# Substitutions in a minibinder against a Chryseobacterium N-acetyltransferase domain-containing protein

The binder covers a largely helical surface of its target, an N-acetyltransferase domain-containing protein from Chryseobacterium. The patch mixes exposed leucines with charged and polar side chains and extends across a short loop to a nearby strand. All structures and binding outcomes described here come from computation, and none has been measured.

Target sequence: MNLKLEYKKATKNDVDFLLKLRMKTMNEHYNNANLPTSREATLQRVLYNYDKANIIILNDKPIGLLKIDYSKDKIEILQLQIDPNQQGKGIGKTILSKILEEAVSIQKPAILSVLKVNQAQDLYINLGFKIVDENEHSYIMEFSK

Starting binder, 89 residues: SEEEFEKALEEAKKLMKIAAEEVKESKKSADEIIFIMASLKNAIQNKFKEKGFSSKEYKELIAKLMKKIDEEFQELIEESKEKEEKKKK

This is the structural model for those sequences.
């Protein structure tokens, strides 16, 4: 059962939280893919598309990040990060499932990019995403119905 | 249209120059400079997306602009880091 999941538009005051979150969730994958993990590189990744960033709140506590962009042609899930202490509760699946229900409702595909070394691919495949392209480090995955 | 794209590109280059000059004239930290660069790039990307410039050729030109912004601001970031380190001594 998902409890009270809420979203708050990210502000400058959330940057420190998001730096720590990224270090916990992504820097191991970036190291394994031989991608930069310096403080400056991490900050640049946090600030990428920051106007699309939302803080995921569970029971009044910030637990993650969703960067999402609704364009004319598609829904683009730019980043999804959940604090490791909150993983294993189906939170990521719940968030993605609701986004995919919306995608079906408005008749647009949902697109995401995932590092080839990141095991989150299994979750995306189980939800119905398919690999449609790739670059050096990532797969591009699409859900369309 | 191509005329609309060229106007948007010229405006974006102007914003880049204004932001870079402001950074040069101020005592901003490396983090503040990174924030300004990211805000500039996000604003430019949103403007081009809003106007519907979606062809591969337009996307490649926009990507070249983003790389130019990275290059321009990288030098300013490094200079700011060097000044911060000297002040701590």
């Amino acid at each position: 059962m998902n409890l009270k999941l809420e979203y708050k538009k990210a502000t400058k005051n959330d940057v420190d939280f998001l730096l720590k979150l990224r270090m916990k969730t992504m820097n191991e994958h970036y190291n394994n893919a031989n991608l930069p993990t310096s403080r400056e590189a991490t900050l640049q990744r946090v600030l990428y598309n920051y106007d699309k960033a939302n803080i995921i709140i569970l029971n009044d506590k910030p637990i993650g990040l969703l960067k999402i962009d609704y364009s004319k042609d598609k829904i683009e899930i730019l980043q999804l990060q959940i604090d490791p202490n909150q993983q294993g509760k189906g939170i990521g699946k719940t968030i993605l499932s609701k986004i995919l229900e919306e995608a079906v409702s408005i008749q647009k595909p949902a697109i995401l990019s995932v590092l080839k070394v990141n095991q989150a691919q299994d979750l995306y495949i189980n939800l119905g995403f398919k690999i449609v392209d790739e670059n050096e480090h990532s797969y591009i995955m699409e859900f369309s119905k | 249209s191509e005329e609309e794209f060229e106007k948007a590109l010229e405006e974006a280059k102007k914003l880049m120059k204004i932001a870079a000059e402001e950074v040069k004239e101020s005592k901003k930290s490396a983090d503040e400079i990174i924030f300004i660069m990211a805000s500039l790039k996000n604003a430019i990307q949103n403007k081009f997306k809003e106007k519907g410039f979606s062809s591969k050729e337009y996307k490649e030109l926009i990507a070249k602009l983003m790389k130019k912004i990275d290059e321009e601001f990288q030098e300013l970031i490094e200079e700011s880091k060097e000044k911060e380190e000297k002040k701590k001594k």

Helix 2 of the binder supplies most of the starting interface. Its I34, F35, M37 and A38 lie against a patch that includes target L43, Q44 and L47, while its D31, N42, N46 and K49 make polar contacts on either side. Binder K81, on helix 3, pairs with target E40.

Each variant is built on and compared with the working design, the best design up to that point. Substitutions always refer to the binder.

## 1. K49L

With K49L on helix 2, computed binding goes down. The lysine forms a salt bridge with target D69, which an uncharged leucine cannot keep. The variant cannot be placed reliably on the target, so its contacts are unknown, but the lost charge pair is a likely cause. K49 stays.

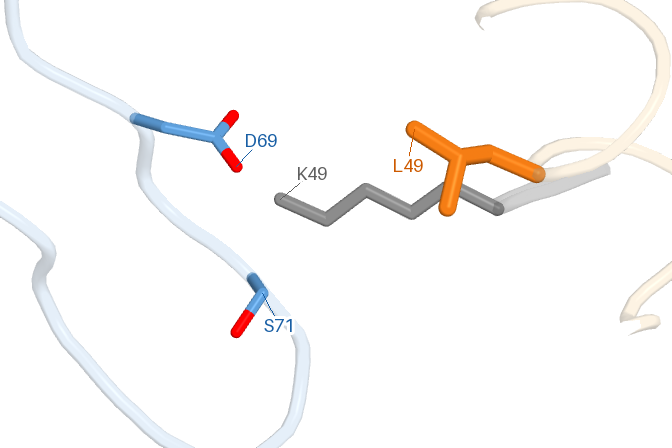
K49L beside target D69 and S71, with the old side chain in gray, the new one in orange and target residues in blue. Throughout, dashed lines are the polar contacts of just the one model drawn; the text goes by what most predictions agree on, which may be fewer bonds.

## 2. D31F, I34F and K49H

The helix 2 combination of D31F, I34F and K49H ranks worse and is dropped. It removes the acid that pairs with target R39, puts a ring where I34 fits against target E40, L43 and Q44, and leaves a shorter, mostly neutral partner for target D69. No dependable binding mode emerges, and any of these changes could be responsible.

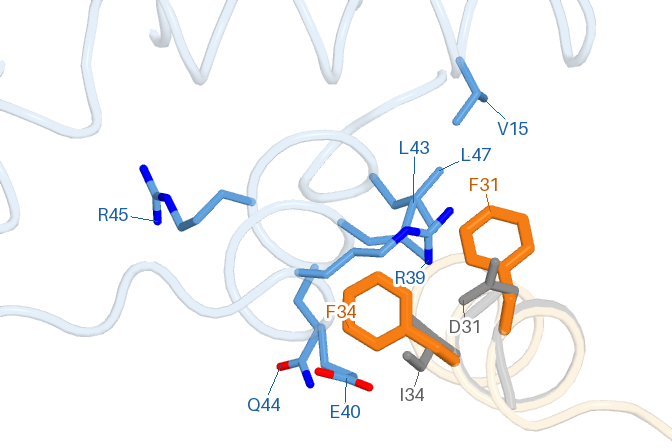
I34F and D31F, overlaid on the earlier design's pose, with target V15, R39, E40, L43, Q44, R45 and L47.

## 3. I34Y, F35E and M37Y

Together, I34Y, F35E and M37Y are disfavored by the calculation. On helix 2 of the working design, I34 meets target E40, L43 and Q44, F35 rests on target K12 and L47, and M37 lies against target Q44. The tyrosines may crowd this patch, and glutamate is a poor chemical match for leucine. With the variant's placement uncertain, these effects cannot be separated. The original residues remain.

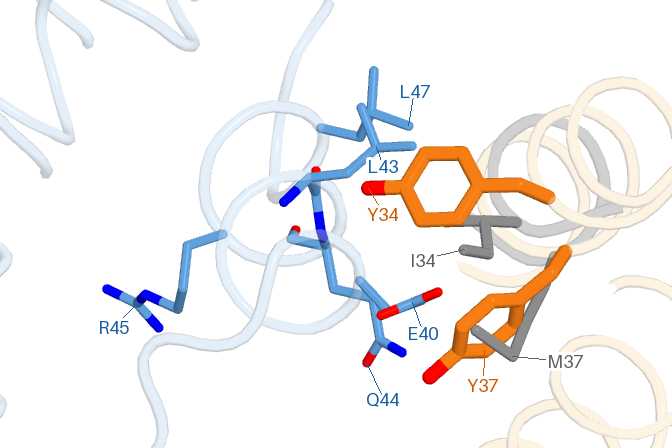
I34Y and M37Y, overlaid on the earlier design's pose, with target E40, L43, Q44, R45 and L47.

## 4. I34Y, N42H and N46T

A variant carrying I34Y, N42H and N46T underperforms in silico and is set aside. Besides enlarging position 34, it replaces two helix 2 asparagines: N42 hydrogen-bonds to the backbone of target L47 and N49, and N46 to target D51 and K52. Histidine and threonine are polar but may not reproduce the amide geometry. The modelled complex is too uncertain to tell.

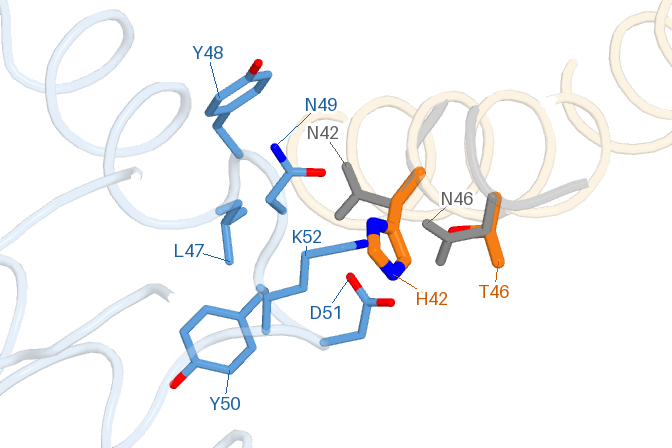
N42H and N46T, overlaid on the earlier design's pose, with target L47, Y48, N49, Y50, D51 and K52.

## 5. F35W

The F35W variant is expected to be a stronger binder. At this helix 2 position, phenylalanine touches target K12 and L47; tryptophan keeps both and also reaches target V15 and Y50. The larger ring probably helps by covering more nonpolar surface. W35 enters the working design.

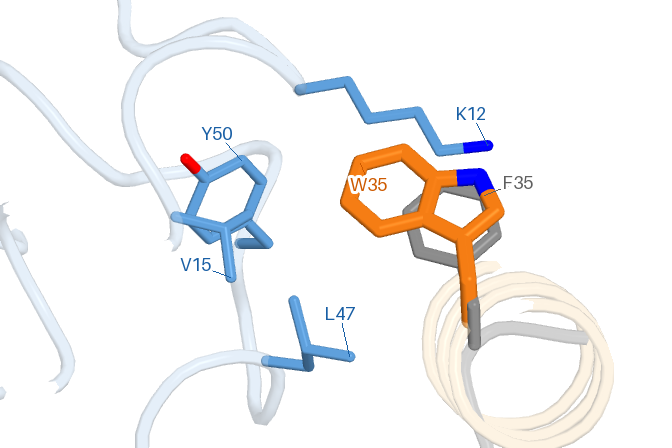
F35W with target K12, V15, L47 and Y50.

## 6. Q45R

Q45R, also on helix 2, ranks far better. The glutamine only grazes target Y48 and N49 in the loop, whereas arginine settles against Y48. Its long chain and flat, positively charged end suit the face of an aromatic ring, which plausibly accounts for the gain. R45 is carried forward with W35.

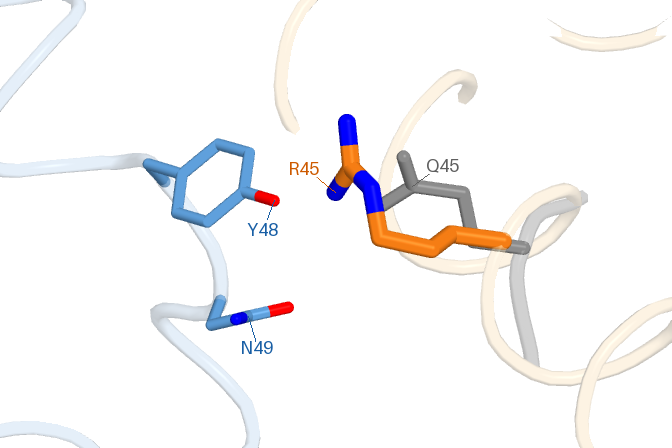
Q45R with target Y48 and N49.

## 7. D31S

Computed binding goes down with D31S. The helix 2 aspartate forms a salt bridge with target R39, while the short, neutral serine makes no lasting contact with the target. This suggests that the charge pair contributes, and D31 is retained.

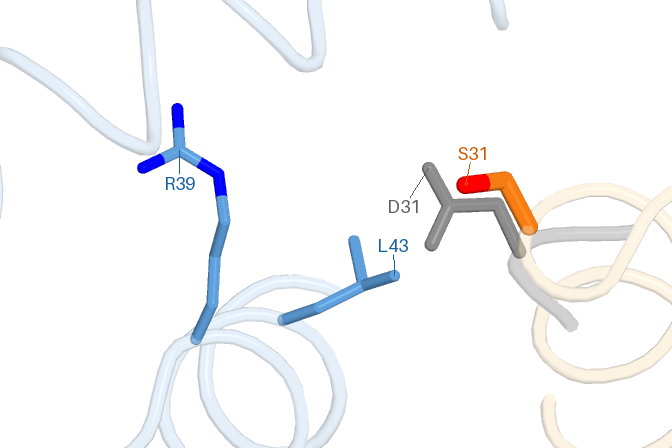
D31S with target R39 and L43.

## 8. A38V

A38V leaves predicted binding about the same. Alanine sits against target L47 from the middle of helix 2. Valine keeps that contact and adds target Q44, and binder D31 now touches target L43. There appears to be room for a slightly larger side chain, but the added contact brings no clear benefit, so A38 stays.

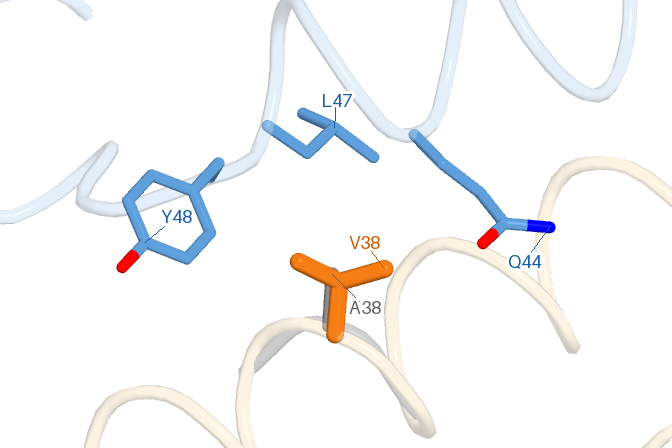
A38V with target Q44, L47 and Y48.

## 9. D31E

The D31E variant ranks about level with the working design. Glutamate preserves the salt bridge with target R39, and its longer chain also lies along target R39 and L43. Set beside the serine result, this suggests that charge matters more here than exact length. The working design keeps aspartate.

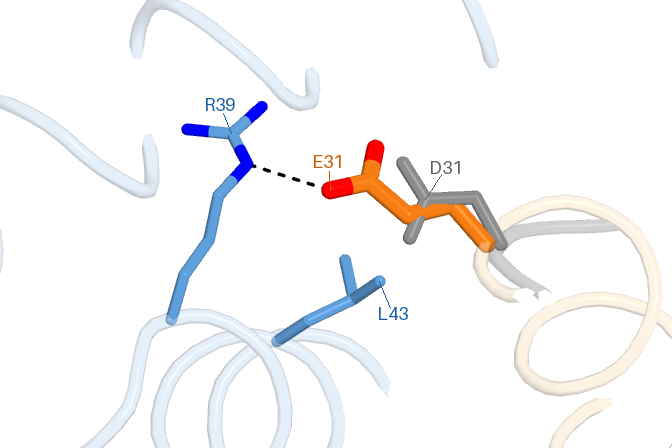
D31E with target R39 and L43.

## 10. K81R

K81R, on helix 3, makes little difference to computed binding. Lysine and arginine each form a salt bridge with target E40, so either long, positive side chain seems to serve. K81 is kept.

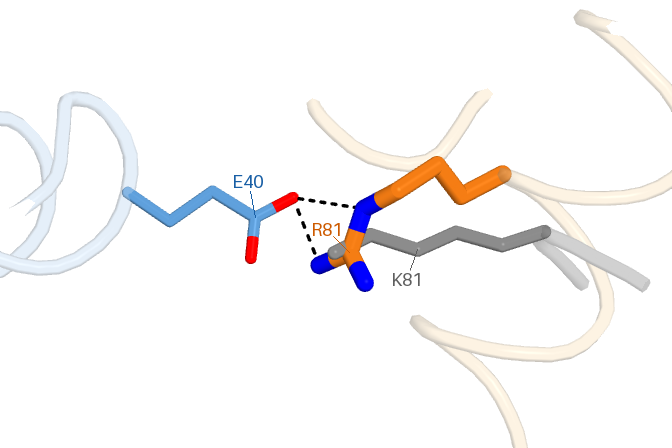
K81R with target E40.

## 11. E32D, R45I and N46I

With E32D, R45I and N46I on helix 2, the design is expected to be a much weaker binder. E32 only brushes target K12, but R45 lies on target Y48 and N46 hydrogen-bonds to target D51. Isoleucine has neither arginine's reach and charge nor asparagine's hydrogen-bonding groups. Those losses are plausible causes, although the variant has no trustworthy placement and no substitution is isolated. None is adopted.

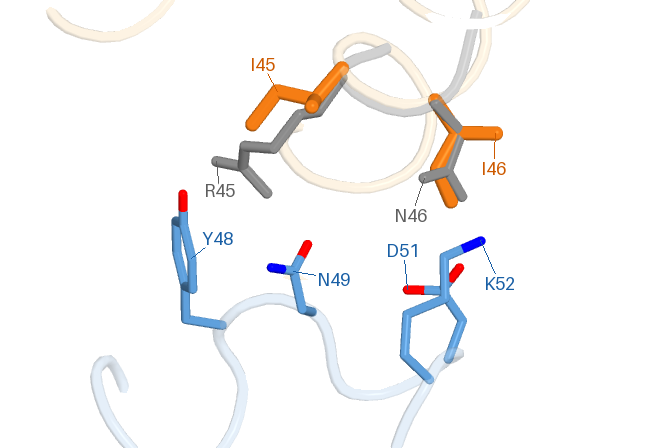
N46I and R45I, overlaid on the earlier design's pose, with target Y48, N49, D51 and K52.

## 12. D31N

The calculation disfavors D31N. Asparagine is close to aspartate in size and shape but has no charge; the salt bridge with target R39 disappears, leaving a glancing contact with target L43. Since serine also ranks worse and glutamate holds level, negative charge appears to be what this position needs. D31 remains.

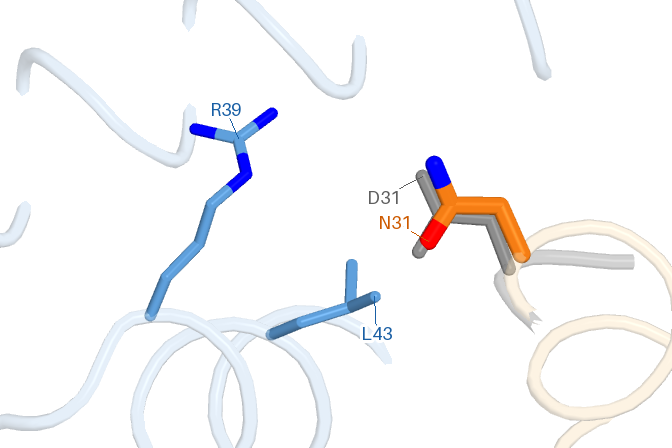
D31N with target R39 and L43.

## 13. E32I, I34K and K81D

The combination of E32I, I34K and K81D ranks far worse and is discarded. E32I removes an acid near target K12, and I34K puts a charge where isoleucine fits against target E40 and L43. On helix 3, K81D replaces the salt-bridge partner of target E40 with a like charge. Repulsion and disturbed packing may both contribute, but the calculation finds no reliable arrangement from which to judge.

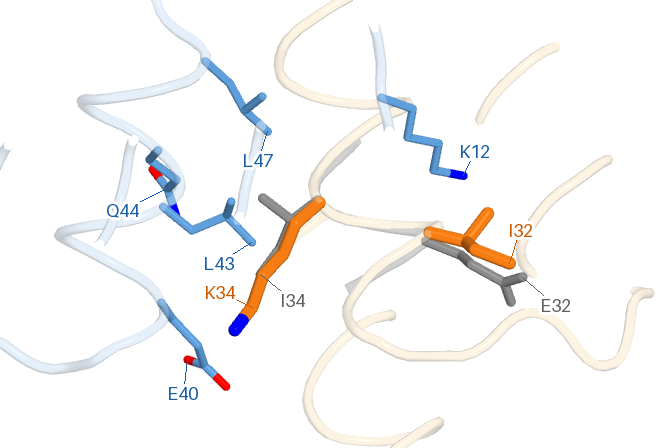
I34K and E32I, overlaid on the earlier design's pose, with target K12, E40, L43, Q44 and L47.

## 14. Q74F

For Q74F, computed binding is essentially unchanged. This helix 3 glutamine is in marginal contact with target E40, and phenylalanine finds no consistent partner, though binder D31 picks up contact with target L43. A ring at this acidic edge seems to have little to engage. Q74 stays.

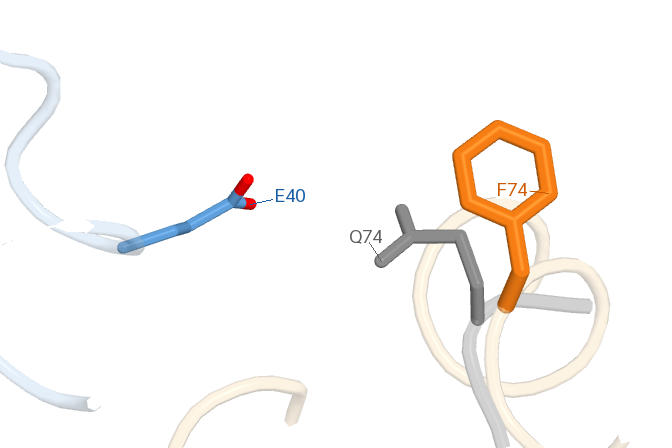
Q74F with target E40.

## 15. N42V

N42V underperforms in silico by a wide margin. From helix 2, the asparagine hydrogen-bonds to the backbone of target L47 and N49 and also rests against N49. A valine side chain cannot make these bonds, and the variant's position on the target becomes uncertain. Because the substitution is made alone, it is good evidence that N42 helps anchor the modelled complex. The asparagine is retained.

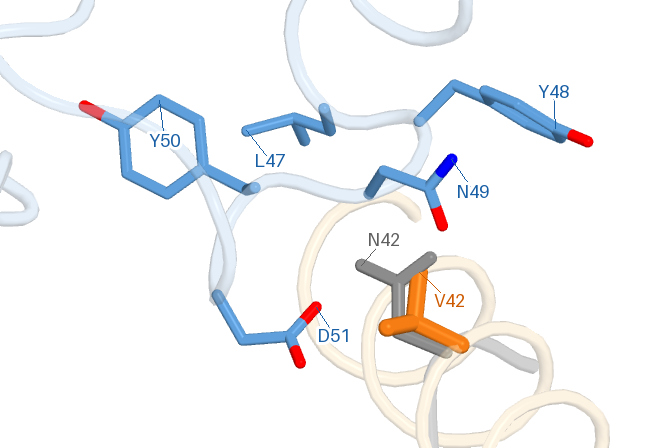
N42V, overlaid on the earlier design's pose, with target L47, Y48, N49, Y50 and D51.

## 16. E2D, F48A and D70Q

The variant with E2D, F48A and D70Q outperforms the working design in silico. Position 2 on helix 1 and position 48 on helix 2 have no persistent target contact before or after. On helix 3, D70 has none either, but the longer, neutral Q70 hydrogen-bonds to target Q44. Elsewhere, binder R45 gains a hydrogen bond to target Y48, and binder D31 contacts target L43.

The Q70 bond is a possible explanation, but indirect effects of the other substitutions cannot be excluded. All three are carried forward.

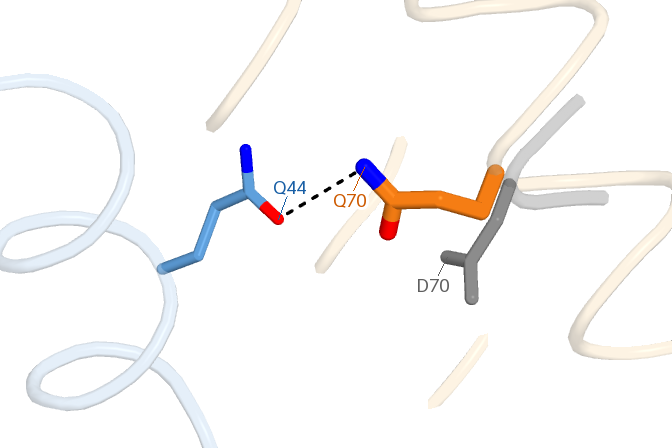
D70Q with target Q44.

## 17. D31E

Repeated in the updated working design, D31E again ranks about the same. Both acids form the salt bridge with target R39 and lie against target L43, so the extra length has no evident advantage. D31 is kept.

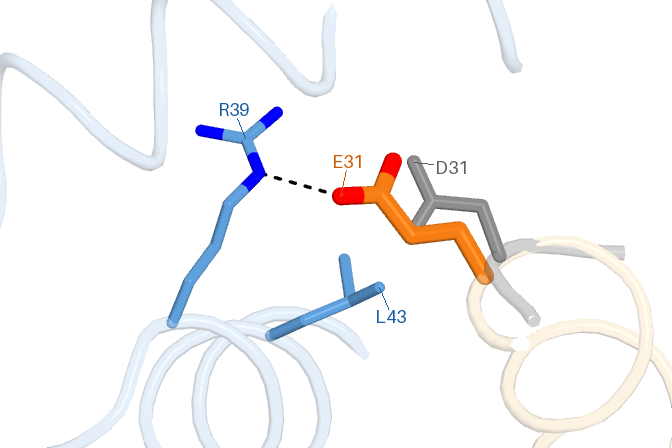
D31E with target R39 and L43.

## The resulting design

The best design overall is variant 16, which carries E2D, F35W, Q45R, F48A and D70Q. It ranks far better than the starting binder, and its interface is predicted with confidence.

Final sequence: SDEEFEKALEEAKKLMKIAAEEVKESKKSADEIIWIMASLKNAIRNKAKEKGFSSKEYKELIAKLMKKIQEEFQELIEESKEKEEKKKK

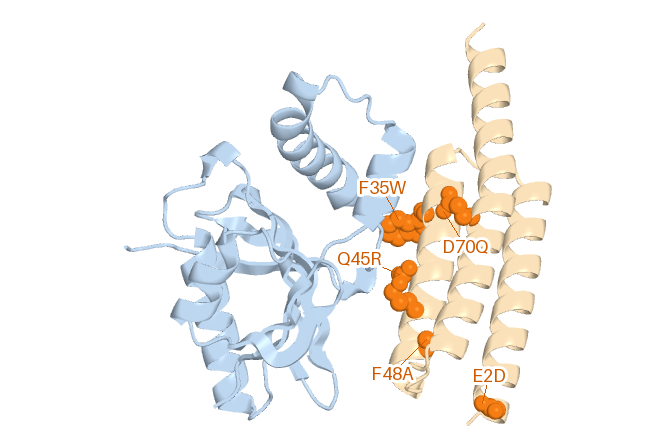
The whole final complex, with the target in pale blue, the binder in pale orange and side chains that differ from the start as orange spheres.

## What the predictions favor against this target

The predictions favor a binder helix that covers target L43 and L47 and is held by polar contacts on both sides. Binder position 35 does better with a large aromatic: in the final model, W35 rests on target K12, L47 and Y50. Binder I34, M37 and A38 complete the nonpolar patch, and position 38 also tolerates valine.

Around the target's loop, the calculations favor arginine at binder position 45, lying on and hydrogen-bonding to target Y48, and asparagine at 42, bonding to the backbone of target L47 and N49. Binder N46 and Q70 add hydrogen bonds to target D51 and Q44, respectively, though neither is tested alone.

At the edges, complementary charges are preferred: aspartate or glutamate at binder position 31 for target R39, lysine at 49 for target D69 and E76, and lysine or arginine at 81 for target E40.

The clearest changes to avoid are a neutral residue at binder position 31 and nonpolar replacements for N42 or K49. Aromatic or charged residues at 34, glutamate at 35, tyrosine at 37, isoleucine at 45 or 46, and an acid at 81 appear only in disfavored combinations, so the case against each is less certain. Added bulk at 38 or 74 brings no predicted gain.